# Redesigning a minibinder against Azotobacter hydroxybutyryl-CoA dehydrogenase

The target is hydroxybutyryl-CoA dehydrogenase from Azotobacter.

Target sequence: MTSPCIAILGSGSMGVGIATHLARHGHEVLLIYPSMEQLAEVLAMARSILAGLVEAGRFAPEQVAATLARLRTSTRLKDVAGVRLLIETLPERIELKRALYAELERIVDAEAVIASDTGGLSPERLAEGMRHPGRLLIAHFRSPPHRVPLVAVVAGRQTRSEHLAYVRTLLAGTNLEVVVVPDGAADCLSPGPARSREWRAEPERPAK

Starting binder: GSHKLKYNNIELIYKKLPDGSFRFLVDLRHNSPKERSSLSADVEVPGITEEEIKKRTSDPSSFVWFVVFLFSKAQ

The two are predicted to dock like this:
Amino acid sequence: MTSPCIAILGSGSMGVGIATHLARHGHEVLLIYPSMEQLAEVLAMARSILAGLVEAGRFAPEQVAATLARLRTSTRLKDVAGVRLLIETLPERIELKRALYAELERIVDAEAVIASDTGGLSPERLAEGMRHPGRLLIAHFRSPPHRVPLVAVVAGRQTRSEHLAYVRTLLAGTNLEVVVVPDGAADCLSPGPARSREWRAEPERPAK
Amino acid sequence: GSHKLKYNNIELIYKKLPDGSFRFLVDLRHNSPKERSSLSADVEVPGITEEEIKKRTSDPSSFVWFVVFLFSKAQ
Repeated sequence: MTSPCIAILGSGSMGVGIATHLARHGHEVLLIYPSMEQLAEVLAMARSILAGLVEAGRFAPEQVAATLARLRTSTRLKDVAGVRLLIETLPERIELKRALYAELERIVDAEAVIASDTGGLSPERLAEGMRHPGRLLIAHFRSPPHRVPLVAVVAGRQTRSEHLAYVRTLLAGTNLEVVVVPDGAADCLSPGPARSREWRAEPERPAK
Repeated sequence: GSHKLKYNNIELIYKKLPDGSFRFLVDLRHNSPKERSSLSADVEVPGITEEEIKKRTSDPSSFVWFVVFLFSKAQ
């Protein structure tokens, strides 16, 4: 039995939150990160997220075990071979992201999509030097991604429209409001009415 | 001695410290001077062995992935 796997590159609260959200909507998810110690906490973090959703009346308790069973972890970058969508939540260091994308391109198929969770880096700058720059886009989740049902998608000039449509459809199918926004605006969005799927600017809010 | 590894504008220098731990210096460099950013990590990783370092730096993908690990430790 083989199913499409979504890879999440990152093991922090953002990466686990995204992974858990996708898993509760039926996706098989590979959460990948180079530290075994940090990956050892992923299942406990996901269980805590699901417990909070159950307590809030937003998730059926009988679905917890099946959801957790869809989450897998690995420390090996090569385990993303065959993945159609990769969501990258790594540190905001553009040279590190570019080096990673070069190695990912040696592993994944030419049709695989790389979506960065960055709110501050340009898709144009992220795609520089890629073999297939049309695969790159931004899917910027709000924190915490399991409670804030908004994702801003940013396409670069080279982003293939087929990849943009694929990501929009996939994420919308998980009950997220997917908004396509101009470069540089991903952090300014808040959840809004369905009719407001066009770009909207909003003043910044202190997070804490 | 110290050891030096290079790949894709990433330079990693590491050496064993007297207490048996390793210190790593990573420098991320770009071929274009206008895109050059002085991005580095200087971190000690207790408990890592030289065998593990060699394994995690034995090919380009492992090397870049190990650099991701080092940046995560540079907090």

Every structure and every effect on binding here is a computational prediction, not a measurement.

## Round 1: Position 56

We change the binder's arginine 56 to lysine. The arginine, in the first helix, hydrogen-bonds to the backbone of target Pro34.

Predicted affinity is essentially unchanged, and the starting design remains the current lead. The lysine makes no lasting contact with the target, so that hydrogen bond probably contributes little.

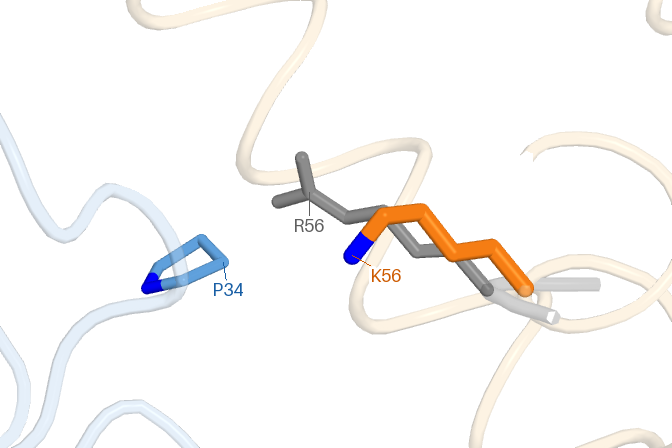
Arginine 56 to lysine beside target Pro34, with the old side chain gray, the new one orange and the target blue. Dashes in these pictures mark polar contacts in a single prediction; the text follows the consensus of the predictions, so the two can differ.

## Round 2: Position 64

In the binder's second helix, we change valine 64 to threonine. The valine rests against target Ala99, Leu100 and Glu103.

Predicted binding is weaker, so the change is dropped. Threonine touches only Glu103. It has nearly the shape of valine but swaps a methyl for a hydroxyl, which probably suits this partly nonpolar surface less well.

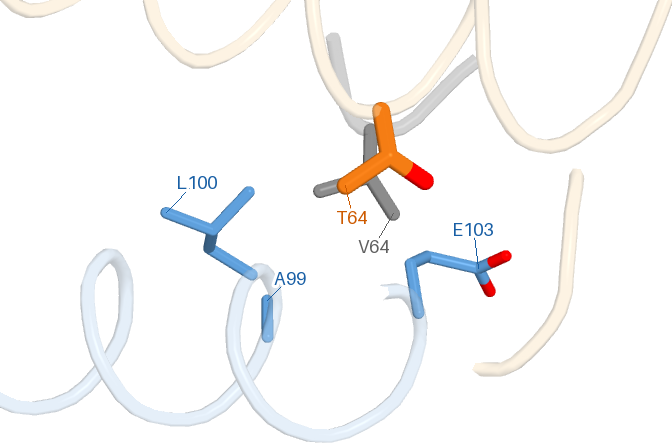
Valine 64 to threonine, with target Ala99, Leu100 and Glu103.

## Round 3: Positions 56 and 69

We pair arginine 56 to lysine with phenylalanine 69 to glutamate. Arg56 bonds to the target's Pro34 backbone, while Phe69, in the second helix, lies against target Pro34 and Ser35.

The model sees no real difference in binding, and the current lead stands. Lys56 only grazes Pro34, but Glu69 keeps both of the ring's neighbours. Since the lysine was neutral alone, position 69 apparently does not require an aromatic side chain.

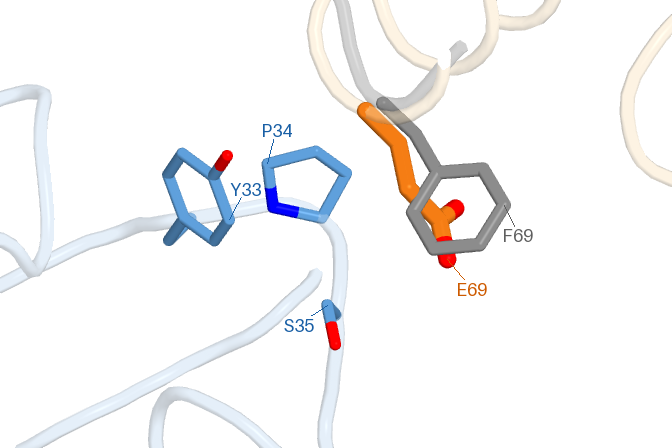
Phenylalanine 69 to glutamate, with target Tyr33, Pro34 and Ser35.

## Round 4: Positions 56 and 71

Next come arginine 56 to phenylalanine and phenylalanine 71 to tyrosine. Arg56 supplies the backbone bond to target Pro34; Phe71, in the second helix, leans on target Arg93 and Leu96.

The pair is a predicted loss and is set aside. Phe56 makes no stable contact. Tyr71 hydrogen-bonds to Arg93 and reaches target Pro91, but leaves Leu96. Giving up that hydrophobic contact may be costly, though the two changes cannot be separated.

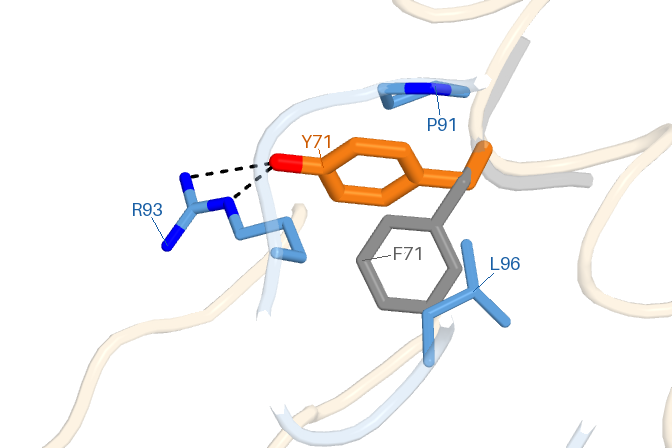
Phenylalanine 71 to tyrosine, with target Pro91, Arg93 and Leu96.

## Round 5: Positions 56 and 64

We try arginine 56 to tyrosine with valine 64 to isoleucine. The old residues engage the target's Pro34 backbone and its Ala99, Leu100 and Glu103 patch, respectively.

Predicted affinity holds level, and neither change is kept. Tyr56 stays off the target, while Ile64 preserves the valine's contacts. Binder Leu39 also meets target Arg93, and binder Trp65 meets target Leu90. Position 64 seems to accept a larger nonpolar group. A ring at 56 appears tolerable too, casting some suspicion on Tyr71 in round 4.

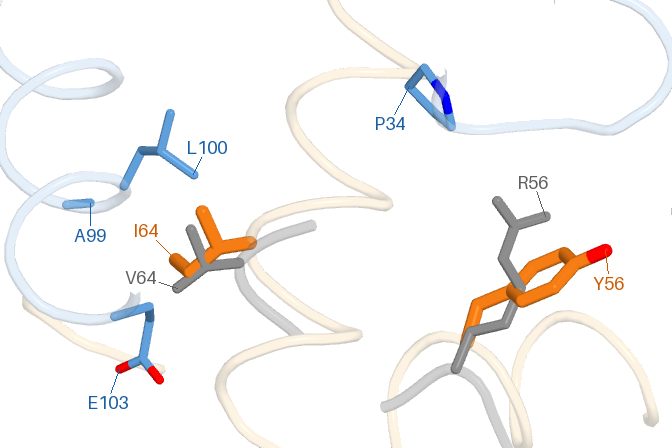
Valine 64 to isoleucine and arginine 56 to tyrosine, with target Pro34, Ala99, Leu100 and Glu103.

## Round 6: Positions 62 and 68

Both changes fall in the binder's second helix: serine 62 to aspartate and valine 68 to alanine. Ser62 has no consistent partner, whereas Val68 sits against target Pro34, Leu90 and Leu96.

Predicted affinity is higher, and this becomes the current lead. Asp62 forms a salt bridge with target Arg76, while Ala68 only brushes the leucines.

Contacts shift elsewhere too. Binder His30, Ser32 and Ser37 engage target Arg98, Glu128 and Glu95, respectively. Binder Ser61 loses a hydrogen bond to Glu103, Val64 leaves Ala99, and Phe71 leaves Arg93. The new charge pair is a plausible source of the gain, but neither change is tested alone.

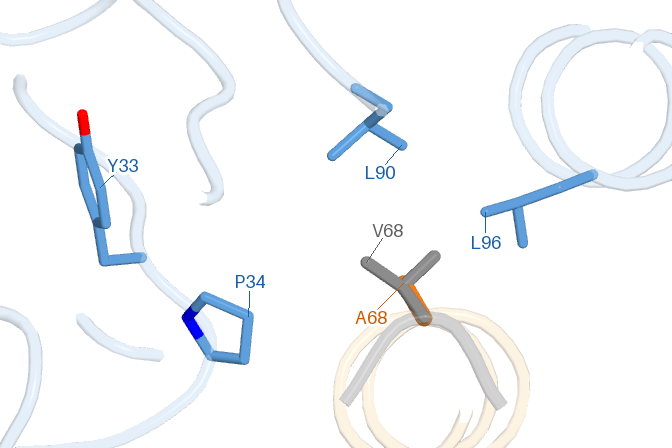
Valine 68 to alanine, with target Tyr33, Pro34, Leu90 and Leu96.

## Round 7: Position 30

On the binder's third strand, we change histidine 30 to phenylalanine. The histidine lies against target Arg98 and hydrogen-bonds to it.

This is predicted to strengthen binding, and Phe30 joins the current lead. The hydrogen bond goes, but the ring stays against Arg98. A less polar ring may be easier to bury there, and could offer the arginine a better cation–π partner.

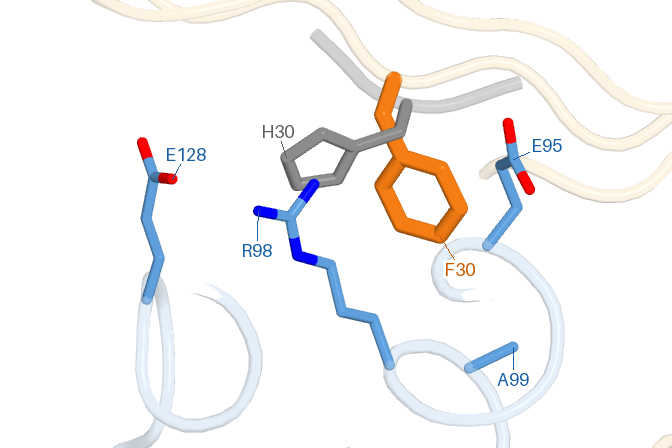
Histidine 30 to phenylalanine, with target Glu95, Arg98, Ala99 and Glu128.

## Round 8: Positions 37 and 62

We combine serine 37 to threonine with aspartate 62 to serine. Ser37, on the fourth strand, hydrogen-bonds to target Glu95, and Asp62 pairs with target Arg76.

Predicted binding is much weaker, and both changes are discarded. Neither new residue holds on to the target. Binder Ser32 also loses target Glu128 and binder Leu39 loses Glu95, although binder Ser61 and Val64 recover some contacts. Breaking polar links on both the strand and the helix probably explains the drop, in unknown proportions.

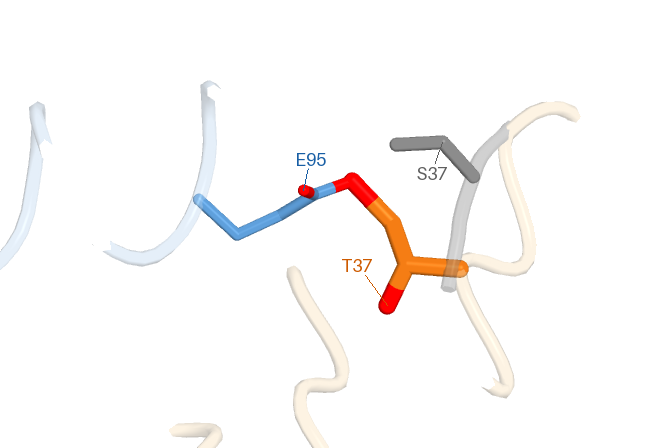
Serine 37 to threonine near target Glu95, with the old binder laid onto the new pose.

## Round 9: Position 34

In a binder loop, we change lysine 34 to glutamate. The lysine rests against target Glu128.

By the model, this design is less likely to bind, so the lysine stays. Glu34 makes no lasting contact, the bond from binder Ser32 to Glu128 disappears, and binder Gln75 leaves target Pro91. Repulsion is the likely cause, since binder Glu35 already puts a negative charge near Glu128.

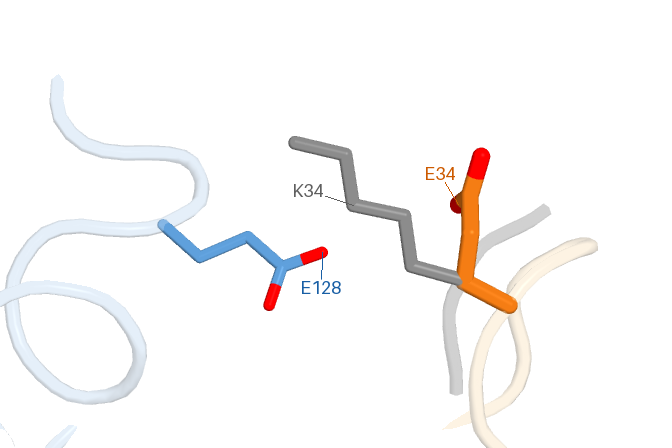
Lysine 34 to glutamate, with target Glu128.

## Round 10: Position 75

At the binder's C-terminus, we change glutamine 75 to glutamate. The glutamine touches target Pro91.

There is no clear predicted gain or loss, and the current lead is retained. Glu75 trades that contact for a salt bridge with target Arg93. A charge pair at a chain end, probably mobile and wet, may barely repay the cost of displacing water.

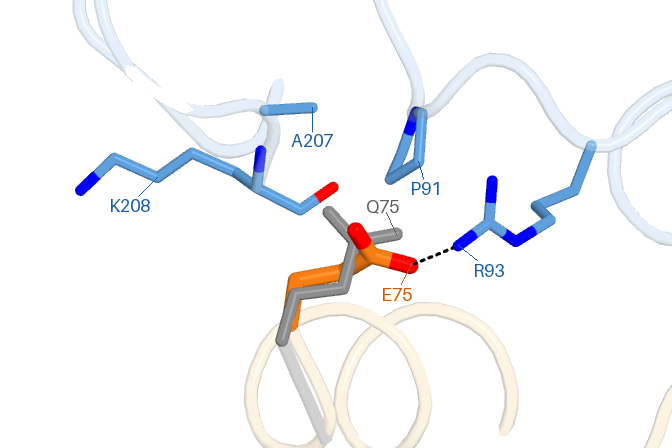
Glutamine 75 to glutamate, with target Pro91, Arg93, Ala207 and Lys208.

## Round 11: Positions 7 and 61

The changes are tyrosine 7 to asparagine and serine 61 to arginine. Tyr7, on the first strand, hydrogen-bonds to target Glu103; Ser61, in the second helix, sits against target Leu77 and Glu103.

Predicted affinity is lower, and we keep neither. Asn7 makes no contact, and Arg61 lies against target Ile107 instead of the serine's partners. Binder Ser38 gains a backbone bond to target Glu95 and Val64 regains Ala99, while Gln75 leaves Pro91. Both new residues abandon Glu103, so either could be responsible.

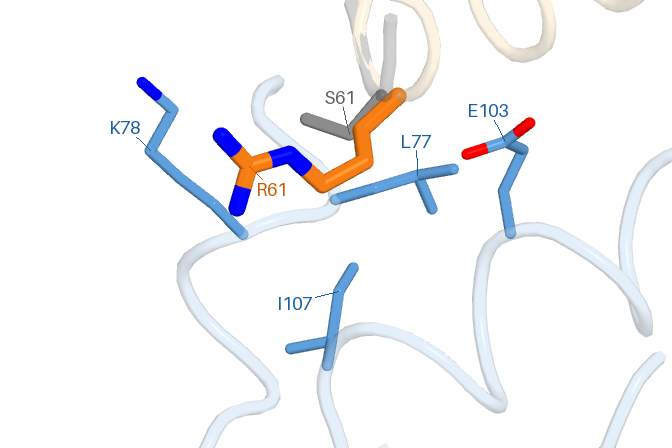
Serine 61 to arginine, with target Leu77, Lys78, Glu103 and Ile107.

## Round 12: Positions 38 and 61

We change serine 38 to isoleucine and serine 61 to tryptophan. Ser38, on the fourth strand, skims target Glu95, and Ser61 sits beside target Leu77 and Glu103.

The result is a large predicted loss, and the pair is rejected. The model cannot place this binder reliably, so there are no new contacts to interpret. Crowding is a reasonable guess, as each change adds bulk where a small residue approaches the target.

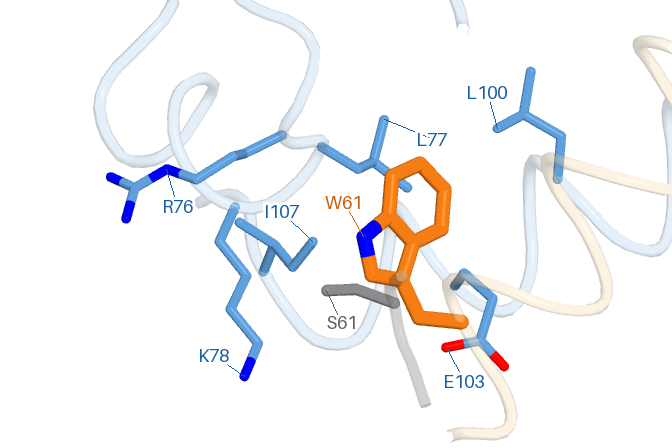
Serine 61 to tryptophan, with target Arg76, Leu77, Lys78, Leu100, Glu103 and Ile107.

## Round 13: Positions 30 and 69

Two binder rings acquire a hydroxyl: phenylalanine 30 to tyrosine and phenylalanine 69 to tyrosine. Phe30 lies against target Arg98, and Phe69 against target Pro34 and Ser35.

Predicted binding is about the same, so the current lead stays. Both tyrosines keep those contacts, and Tyr30 adds a hydrogen bond to the backbone of target Glu128. The six-membered ring seems to be what counts at 30; the extra bond may merely replace one to water.

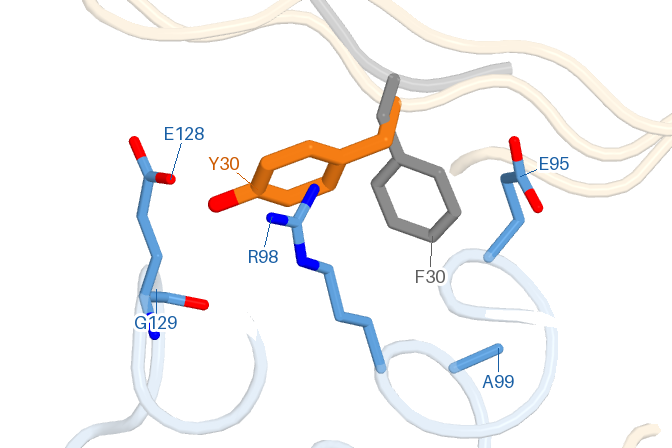
Phenylalanine 30 to tyrosine, with target Glu95, Arg98, Ala99, Glu128 and Gly129.

## Round 14: Positions 28 and 65

We change leucine 28 to isoleucine and tryptophan 65 to tyrosine. Leu28, on the third strand, touches target Glu95 and Leu96. Trp65 reaches from the second helix into a pocket of target Leu9, Ile32, Tyr33, Pro34, Leu77, Leu90 and Leu100, and hydrogen-bonds to the Tyr33 backbone.

Predicted affinity falls sharply, and both original residues stay. Ile28 keeps only Leu96. Tyr65 bonds to the backbone of target Gly10 and Ile32 but loses Pro34, Leu90 and Leu100, while binder Arg56 picks up target Thr75. An underfilled pocket is the likeliest explanation, though Ile28 may contribute.

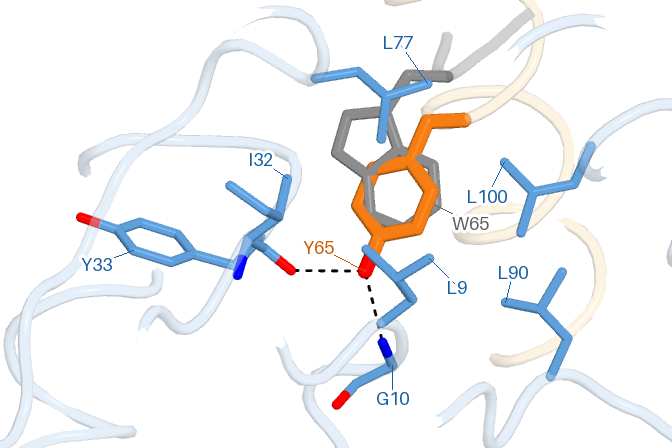
Tryptophan 65 to tyrosine, with target Leu9, Gly10, Ile32, Tyr33, Leu77, Leu90 and Leu100.

## Round 15: Positions 60 and 68

In the second helix, we change proline 60 to aspartate and alanine 68 to glycine. Pro60 lightly touches target Glu103 and Arg106, as Ala68 does target Leu90 and Leu96.

The pair is predicted to weaken binding and is not carried forward. Asp60 grazes only Glu103, and Gly68 only Leu96. Such faint contacts explain little. Glycine may loosen the helix, or the aspartate may be unwelcome beside Glu103.

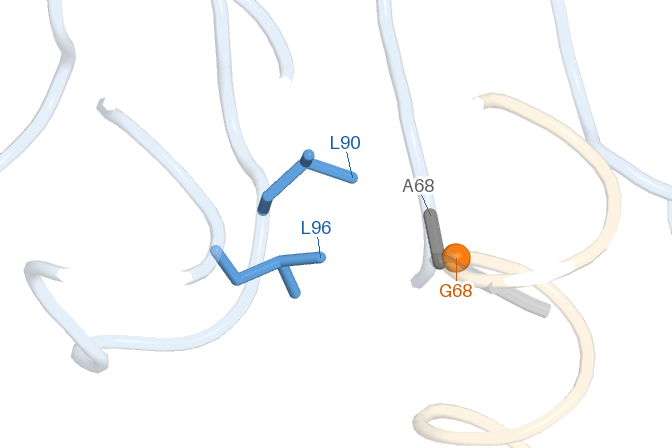
Alanine 68 to glycine, with target Leu90 and Leu96.

## Round 16: Position 64

We change valine 64 to methionine. In the current lead, this valine touches only target Glu103.

Predicted affinity barely moves, and valine is kept. Methionine extends to target Leu77, Ala99 and Leu100 as well, but ordering its flexible side chain may offset the added contact. As with isoleucine, a larger nonpolar residue fits without evident benefit.

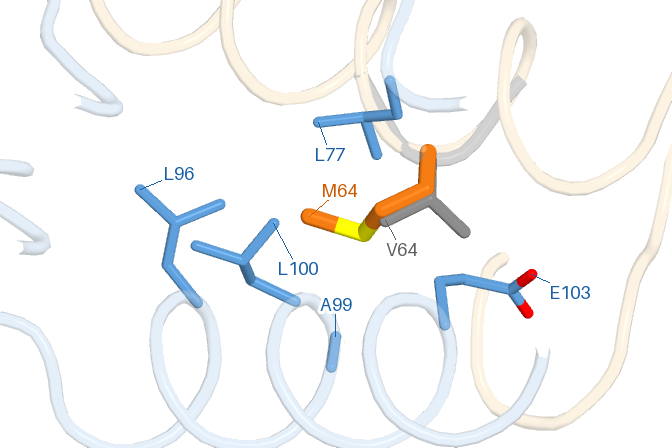
Valine 64 to methionine, with target Leu77, Leu96, Ala99, Leu100 and Glu103.

## Round 17: Positions 62 and 64

We try aspartate 62 to valine with valine 64 to asparagine. Asp62 makes the salt bridge to target Arg76, and Val64 rests on target Glu103.

By the model, the design is far less likely to bind, and the current lead stands. No trustworthy arrangement of the complex emerges. Removing the charge at 62 echoes round 8, and making 64 polar echoes round 2, so both may contribute.

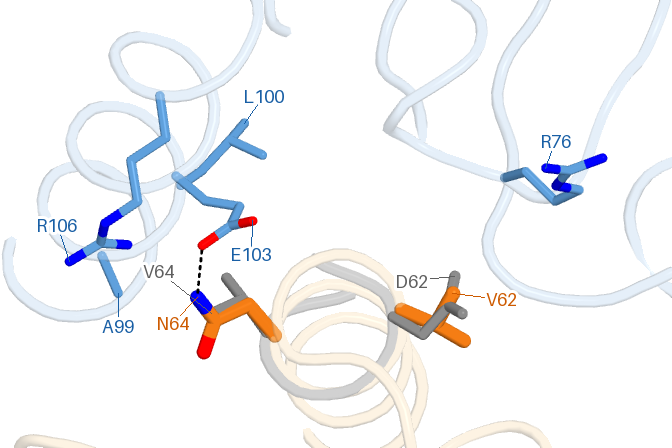
Valine 64 to asparagine and aspartate 62 to valine, with target Arg76, Ala99, Leu100, Glu103 and Arg106.

## Round 18: Positions 68 and 69

We change alanine 68 to valine and phenylalanine 69 to tyrosine. Ala68 just reaches target Leu90 and Leu96, while Phe69 covers target Pro34 and Ser35.

Predicted binding is stronger, and both changes enter the current lead. Val68 sits properly against the leucines, Tyr69 keeps the old ring's partners, and binder Gln75 leaves target Pro91.

Tyr69 was part of a neutral pair in round 13, so better filling by valine is the likelier cause, though it is not isolated. This also suggests that round 6 owed its gain to Asp62.

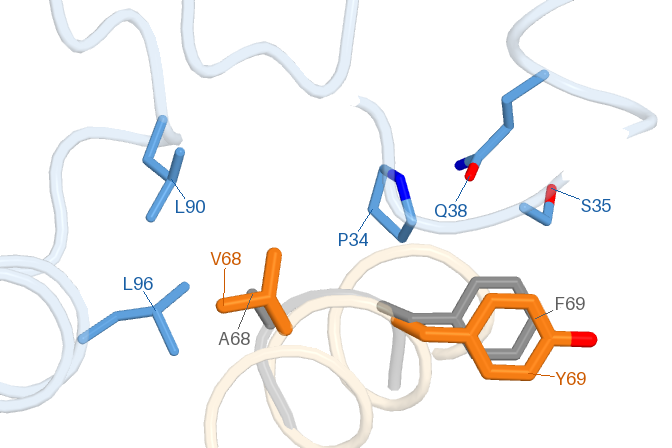
Phenylalanine 69 to tyrosine and alanine 68 to valine, with target Pro34, Ser35, Gln38, Leu90 and Leu96.

## The best design

The design from round 18 is the best overall, with much stronger predicted binding than the start and a confidently modelled interface. It carries histidine 30 to phenylalanine, serine 62 to aspartate and phenylalanine 69 to tyrosine, with position 68 back at valine.

Final binder: GSHKLKYNNIELIYKKLPDGSFRFLVDLRFNSPKERSSLSADVEVPGITEEEIKKRTSDPSDFVWFVVYLFSKAQ

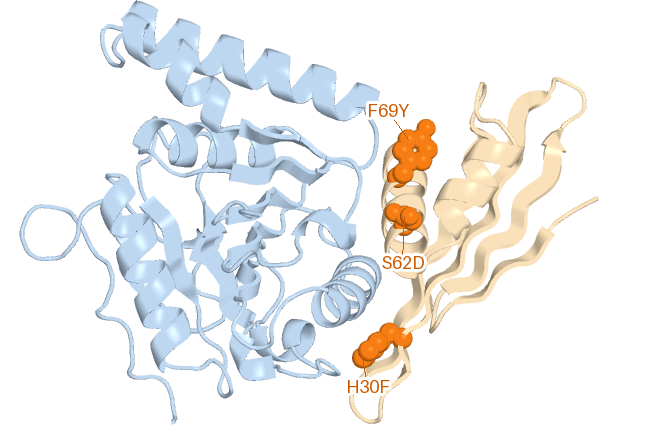
The whole final complex, with the target pale blue, the binder pale orange and side chains that differ from the start as orange spheres.

## What this target wants from a binder

The predictions favor a hydrophobic core on the binder's second helix. Trp65 fills the pocket around target Leu9, Ile32, Leu77 and Leu100, and Val68 covers target Leu90 and Leu96, with binder Phe71 and Leu28 also against Leu96. Position 64 suits valine, isoleucine or methionine.

Around that core, they favor an acid at binder position 62 for target Arg76, and phenylalanine or tyrosine at 30 against target Arg98. Binder Tyr7 and Ser37 hydrogen-bond to target Glu103 and Glu95, and binder Glu35, never varied, bridges target Arg98 and Arg125. Binder positions 56, 69 and 75 look more forgiving.

The predictions argue against an acid at binder position 34, near target Glu128, and a polar residue at 64. On the evidence of paired changes only, they also discourage losing Asp62, shrinking Trp65, glycine at 68 and bulk at 38 or 61. Extra hydrogen bonds or salt bridges do not reliably raise predicted affinity, least of all when they come at the expense of hydrophobic contact.